Q: A phenylalanine on a strand, lying against the antibody's CDR-H3 loop, marks this site on a DUF3888 domain-containing protein from Bacillaceae.

The target is: MKMGKKDVIEEKLLRFAAPNLYQKMVDVFSSYNIHSYDIYATVVKQEKGYDLTLRFSQSFSQSVTAFVSFEQAKNPDEEVTSFLKETAEKCKNQLISDYYKMIKL

The starting antibody Fv is: VH: EVQLVESGGGLVKPGGSLRLSCAASGFTFSKYDMHWVRQTPEKRLEWVATITDDGDDTYFPDSVKGRFTISRDNAKNSLYLQMNSLRAEDTAVYYCARESPRTIRDPGRALDVWGQGTTVTVSS VL: DIVMTQTPLSLSVTPGQPASISCKSSQRLQLGIGKAYLNWYLQKPGQSPQLLIYYVSNRNSGVPDRFSGSGSGTDFTLKISRVEAEDVGVYYCMQMLQNPYTFGGGTKVEIK

A model of the two together, with the target as the first chain:
């Protein structure tokens, strides 16, 4: 066994851990008029990929999670793109809902 | 139709060796990580080996590390467990098991298909 | 090593009644806020183990909806809403968060 310790469970920013996946997320979300600062994206490294968490809405109270293989993180495929589009739609709908609640005071 | 069939079990003396085989059918074997799991006479389940789909990485618990070797031949749809320096505590039914690939929307890890098992008895 | 502790060791259940099995881990099975790598297997008499539930609560293909899984952190539960004769056997939980992957000691379910 090399350094033989329990893996430290450590969330890292998607932008630094998997920059190609981060850029894909930014590109997809921008087509829904969602800026990158509206999404808080983190990963936890696994044996064959990343456990990805995307947080959004007010105070990042909403989240989705997914598993992305290392190959998908390097070369985002249609499965990744489809997931990001679904997430962007959820985020957009939540932002619209939050806005209407605010103006109905 | 998806099947895993183990063979090669038997009676062996302490310090001896055995090689177990697992024949896979009904699925694309080369796309799946594979495992060996054993069940002791007390009915406890213990994980004993993993090999990745391409065969590049292997993993073992400390209890068998250095004594057991796992290998696969993707052209023959076959998984192997070489067991050396066998001890009485290695007595068990040995199962091969398939781990389905994770996907974005199905991210869990699981052993979704198991073989029928082959019995290894280590006794003087 | 992550120790998985199951309770009870055995259950005797009247057909049609519910059953509940607990699995506790010696440390958290979650990475961040994601779901835990916690699975449930059933070994029927004379058979090999079969996957019932994975990722805490996902039913494997073909598993009846009377089986449900729940829990988080270190505490996990398998529930059978109405026990049937074919549900007899030994139930095992398993963690696949980290090497070595470990199983609970098993819970035997019988019909009385």

How do they meet?

A: Heavy-chain R102 and P107 rest on that residue, target F67, while the light chain reaches across neighbouring strands. Numbering is sequential along each chain, and residues called neither heavy-chain nor light-chain are the target's. Every structure and binding effect here is computed, not measured.

Q: What does heavy-chain R105H with light-chain Y37S do?

A: It is predicted to weaken binding greatly. The arginine engages helix residues S82, F83 and E86, and the tyrosine hydrogen-bonds to D51. The mutant has no reliable placement, and neither mutation can be singled out.

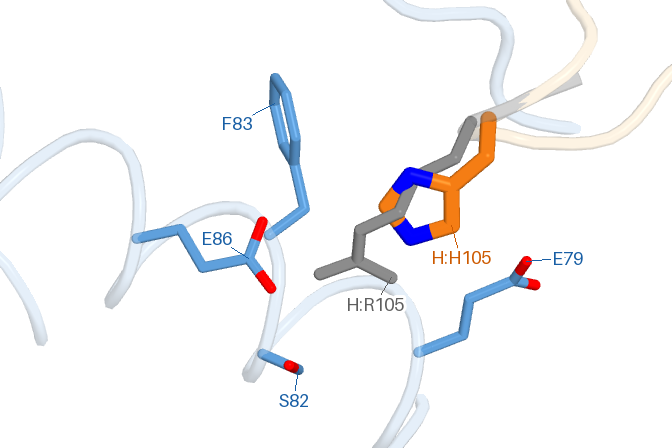
Heavy-chain R105H, old side chain gray and new orange, with target S82, F83 and E86 in blue. In every panel, a dashed line is a polar contact in that particular model; the discussion ignores those that don't recur across predictions.

Q: And heavy-chain D33Y/R102L?

A: Predicted binding again weakens sharply, leaving no trustworthy complex. The original residues form salt bridges with K48 and D51 respectively, which uncharged replacements cannot make.

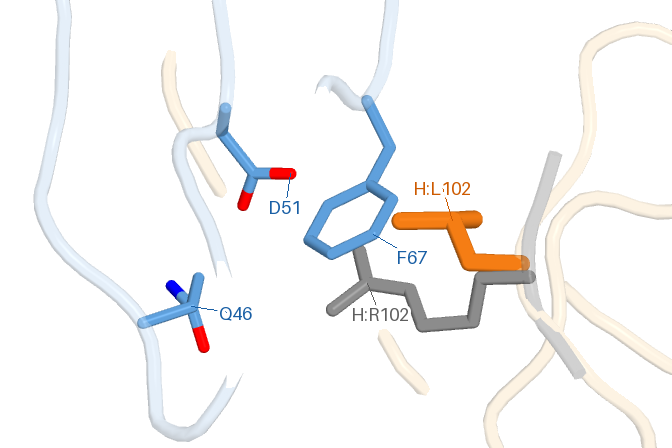
Heavy-chain R102L with target Q46, D51 and F67.

Q: Heavy-chain S100K with light-chain L38F?

A: Predicted binding is essentially unchanged. Neither position steadily touches the target before or after, though light-chain I33 loses contact with R55. The start remains the running best.

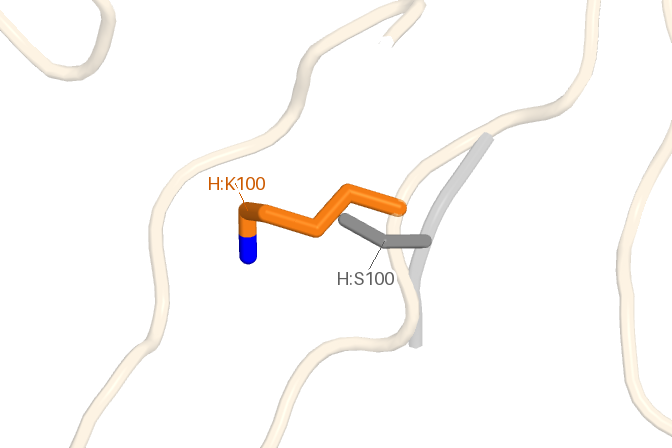
Heavy-chain S100K, with no target residue near enough to draw.

Q: What about light-chain G32T?

A: It makes little predicted difference and is left out. This CDR-L1 glycine grazes E11, whereas threonine rests on T65. CDR-L3 gains contact with V8, but light-chain L31 and I33 lose packing, perhaps cancelling the gains.

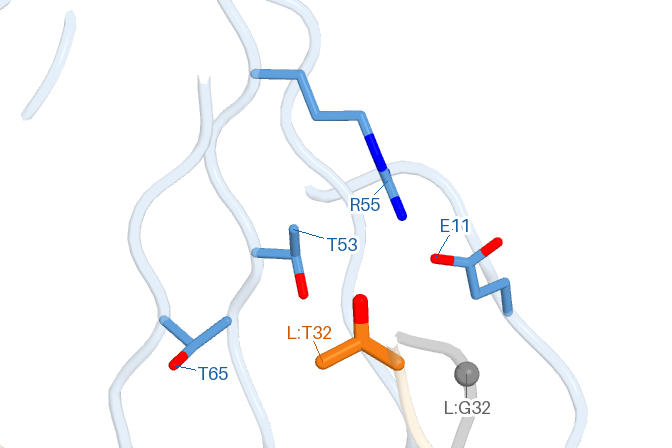
Light-chain G32T with target E11, T53, R55 and T65.

Q: Heavy-chain R102Y/I104T with light-chain Y101R?

A: These are predicted to weaken binding severely, and the mutant's position is uncertain. Possible causes are removing the charge paired with D51, putting a polar threonine against V68, V80 and F83, and replacing the tyrosine that hydrogen-bonds to E47.

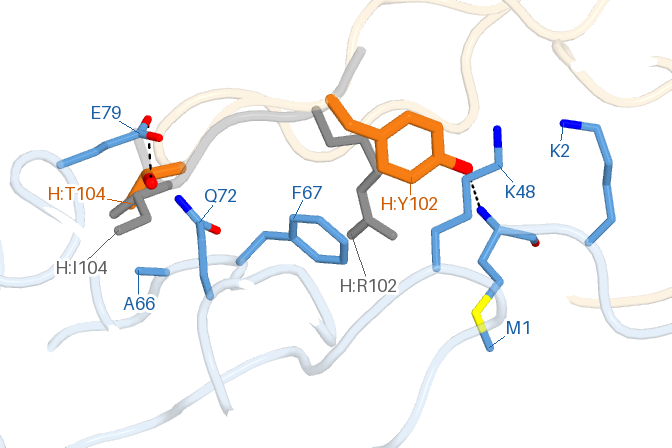
Heavy-chain R102Y/I104T with target A66, F67, Q72 and E79.

Q: How does heavy-chain T58V with light-chain I33A/N99R fare?

A: It is predicted to strengthen binding and becomes the running best. In CDR-L3, arginine forms a salt bridge with loop residue E47, where asparagine has no steady partner. Alanine only skims T53, R55 and S63, which isoleucine packs against, and heavy-chain 58 makes no lasting contact either way. Heavy-chain I104 gains a backbone hydrogen bond with F67. The credit cannot be divided.

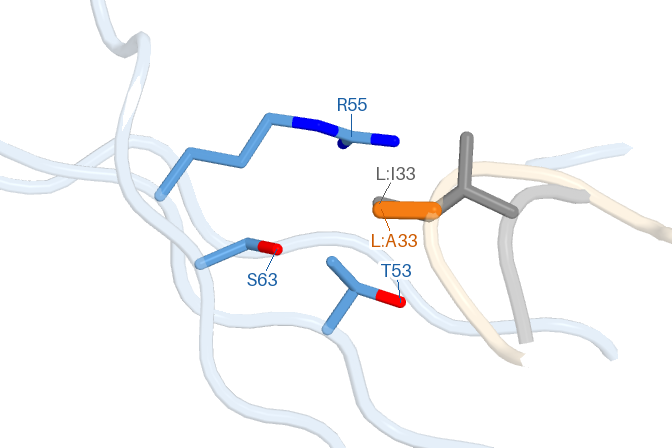
Light-chain I33A with target T53, R55 and S63.

Q: And light-chain Y55K on that background?

A: Binding is predicted to weaken greatly, with no dependable pose. This CDR-L2 tyrosine merely brushes T65, so its contacts do not explain the loss.

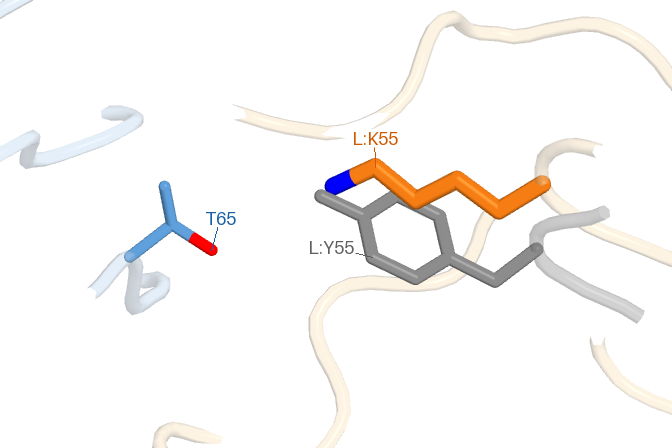
Light-chain Y55K with target T65.

Q: Heavy-chain I104V with light-chain L31Y?

A: The pair is predicted to strengthen binding and is carried forward. Valine gives up V68 and V80, keeps E79, F83 and the backbone bond with F67, and makes a backbone hydrogen bond to E79. Tyrosine covers I9 and V44 as leucine does. The smaller residue may seat CDR-H3 better, or the ring may cover its patch better.

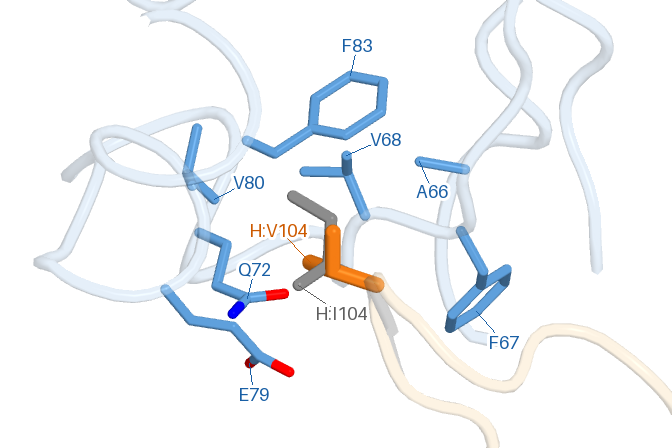
Heavy-chain I104V with target F67, V68, E79, V80 and F83.

Q: What of heavy-chain T52D/R102W with light-chain Y37S?

A: Predicted binding weakens drastically, and no convincing complex emerges. The threonine has no steady contact, but the arginine and tyrosine both engage D51, so disruption there is a plausible cause.

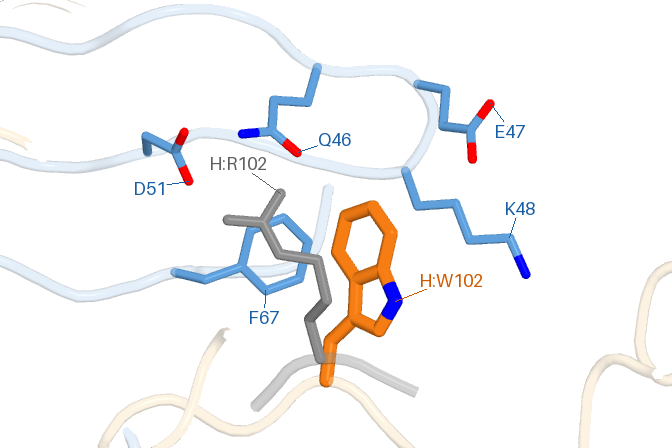
Heavy-chain R102W with target Q46, K48, D51 and F67.

Q: Heavy-chain R102V with light-chain R99F?

A: This too is predicted to weaken binding greatly, without a reliable structure. Hydrophobic residues replace the arginines paired with D51 and E47, probably a poor match for this acidic patch.

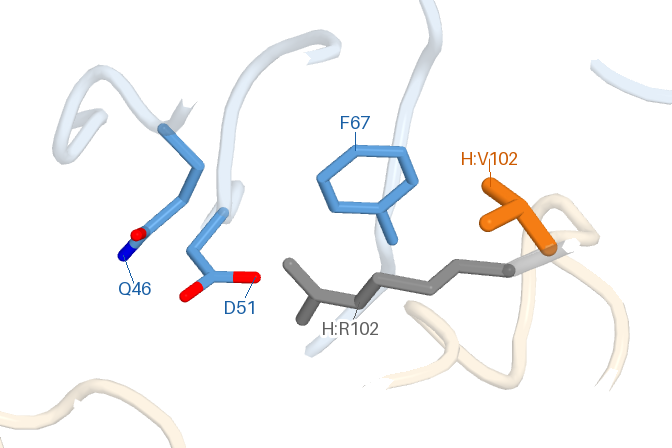
Heavy-chain R102V with target Q46, D51 and F67.

Q: What does light-chain Y37F do?

A: It is predicted to strengthen binding and joins the running best. Removing the hydroxyl ends the hydrogen bond to D51, leaving a glancing contact, and heavy-chain V104 loses its bond to E79. In exchange, heavy-chain T103 pairs with the F67 backbone, heavy-chain T52 meets K48, and light-chain Y31 hydrogen-bonds to Q46. The ring seems more useful than the hydroxyl, which also fits the serine-containing mutants.

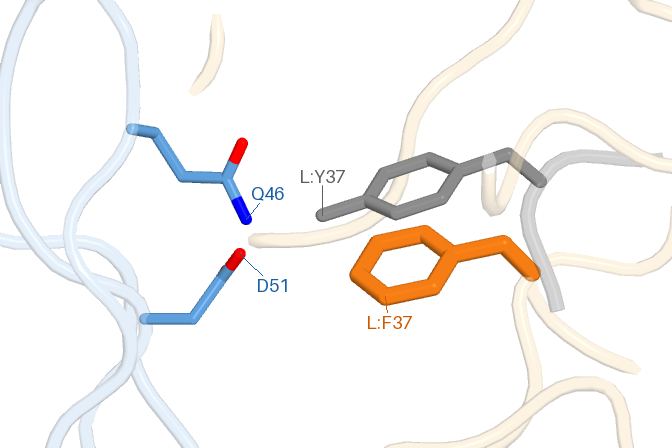
Light-chain Y37F with target Q46 and D51.

Q: And heavy-chain S100K with light-chain G32T?

A: Together they are predicted to strengthen binding, and both stay. Threonine now hydrogen-bonds to E11 through backbone and side chain, while lysine still has no steady partner. Further hydrogen bonds join heavy-chain R109 to Q46 and light-chain Y31 to D51. Neither mutation shows a gain in the earlier mutants, so the background or their pairing appears to matter.

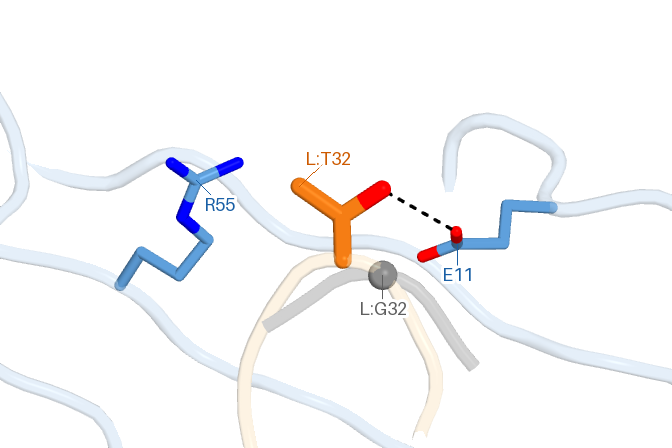
Light-chain G32T with target E11 and R55.

Q: Heavy-chain D33N/T103V?

A: Predicted binding holds level, and the running best stands. Heavy-chain 33 and D53 lose their salt bridges to K48, and valine loses threonine's backbone bond with F67. New hydrogen bonds to E79 and S82 may compensate.

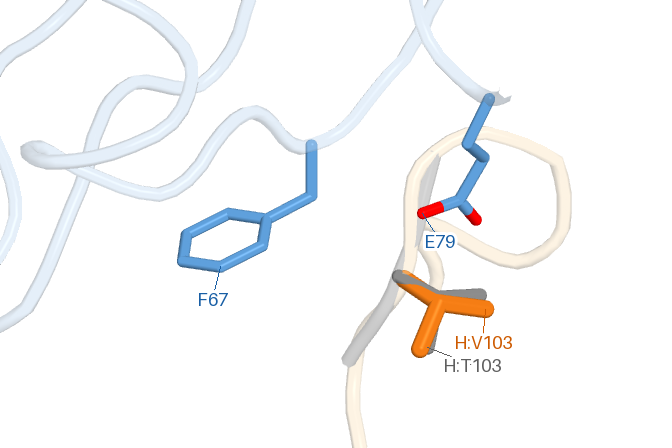
Heavy-chain T103V with target F67 and E79.

Q: How about light-chain Y31F/Q98Y/R99N?

A: That is predicted to weaken binding. Phenylalanine still covers I9 and V44 but cannot hydrogen-bond to D51. The new tyrosine keeps I9 but loses D7, and asparagine drops the salt bridges to D7 and E47. Bonds to F67, Q46 and E11 also disappear elsewhere, so the cost may be shared.

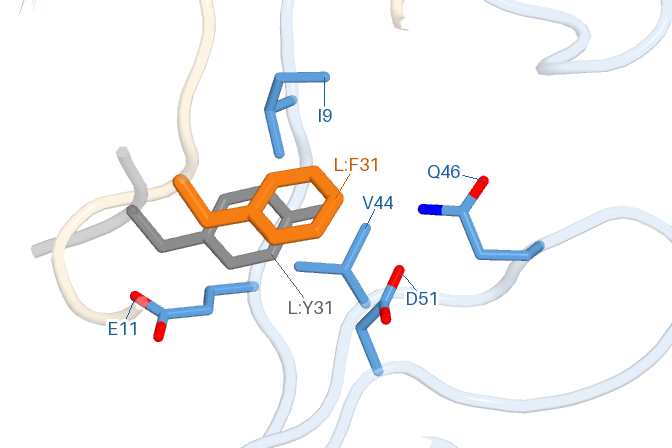
Light-chain Y31F with target I9, E11, V44 and D51.

Q: Heavy-chain P107N with light-chain Y31N?

A: Binding is predicted to weaken greatly, and the antibody shifts. The light-chain asparagine still bonds to D51 but lacks the ring's packing against I9, E11 and V44. The heavy-chain asparagine trades proline's packing on F67 for a hydrogen bond to its backbone. Polar bonds seem a poor substitute for that coverage.

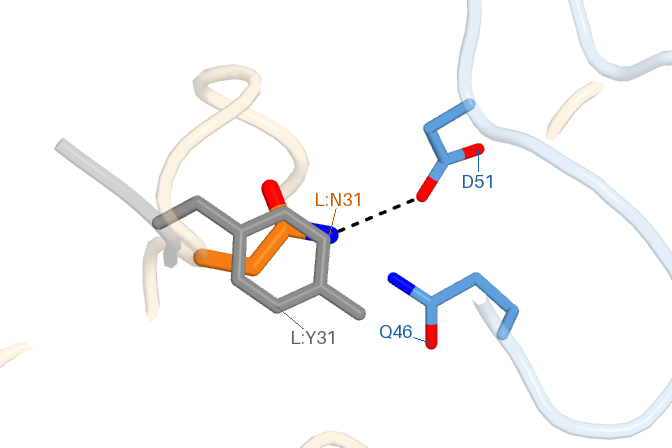
Light-chain Y31N with target Q46 and D51.

Q: What about heavy-chain R105H with light-chain Q98I?

A: No real change in binding is predicted, and neither is kept. Histidine retains F83 and hydrogen-bonds to E86 in place of the salt bridge, while isoleucine keeps I9 but loses D7. This points to light-chain Y37S as the first mutant's likelier problem, though the backgrounds differ.

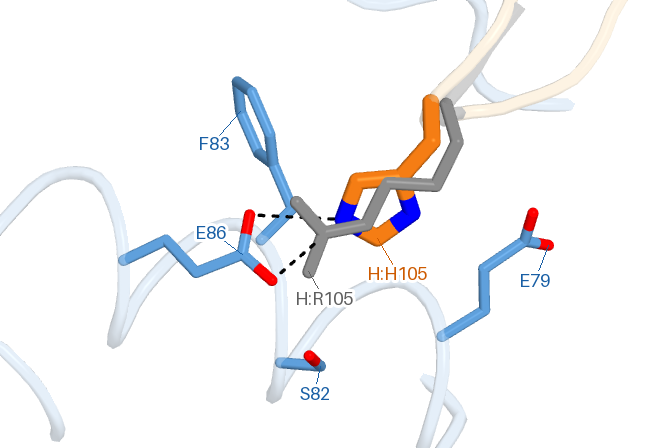
Heavy-chain R105H with target E79, S82, F83 and E86.

Q: And light-chain K35Q/R99L?

A: Predicted binding stays about the same, so the running best holds. Glutamine, like lysine, only grazes T65. Leucine gives up the salt bridges to D7 and E47 and brushes K5 and K6, suggesting that this arginine is dispensable here.

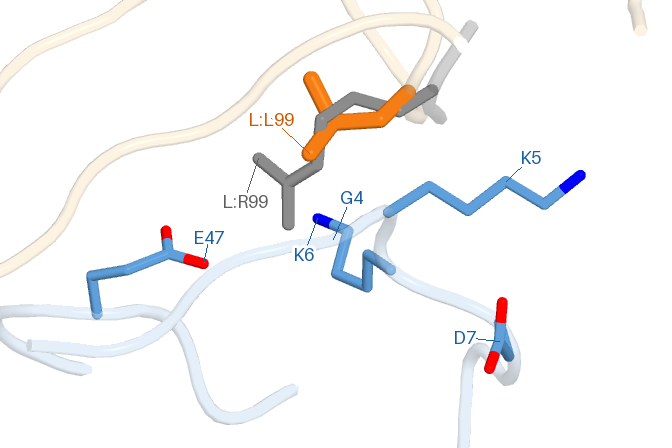
Light-chain R99L with target K5, K6, D7 and E47.

Q: Which design ranks highest overall?

A: The one with heavy-chain T58V/S100K/I104V and light-chain L31Y/G32T/I33A/Y37F/N99R, predicted to bind far more strongly than the start.

Its sequence is: VH: EVQLVESGGGLVKPGGSLRLSCAASGFTFSKYDMHWVRQTPEKRLEWVATITDDGDDVYFPDSVKGRFTISRDNAKNSLYLQMNSLRAEDTAVYYCAREKPRTVRDPGRALDVWGQGTTVTVSS VL: DIVMTQTPLSLSVTPGQPASISCKSSQRLQYTAGKAFLNWYLQKPGQSPQLLIYYVSNRNSGVPDRFSGSGSGTDFTLKISRVEAEDVGVYYCMQMLQRPYTFGGGTKVEIK

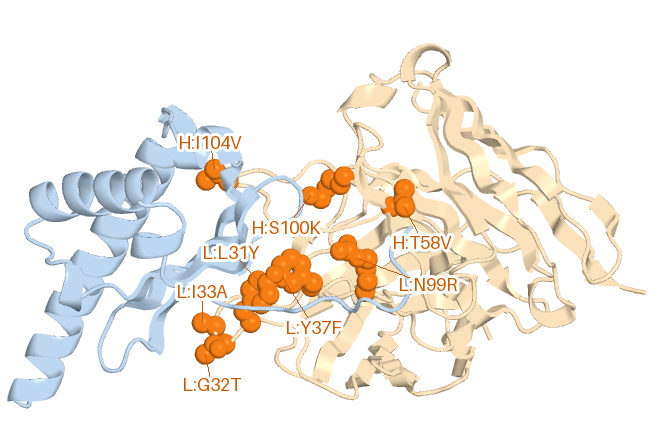
The whole final complex, target pale blue and antibody pale orange, with side chains that differ from the start as orange spheres.

Q: What does this target want from a binder?

A: The predictions favor a CDR-H3 that pairs its backbone with F67, with valine at heavy-chain 104 against E79 and F83, proline at heavy-chain 107 on F67, and arginine at heavy-chain 102 bridging to D51. Every mutant replacing that arginine fares far worse, though each carries other mutations.

On the light-chain side, they favor tyrosine at 31 to cover target I9 and V44 and bond to target D51, threonine at 32 facing target E11, a small residue at 33, and phenylalanine at 37. Only the last of these gains is isolated by a single mutation.

The salt bridges to K48, E86, D7 and E47 look negotiable. The predictions argue against lysine at light-chain 55 and, from combined mutations, against small polar residues in place of the rings at light-chain 31 and 37.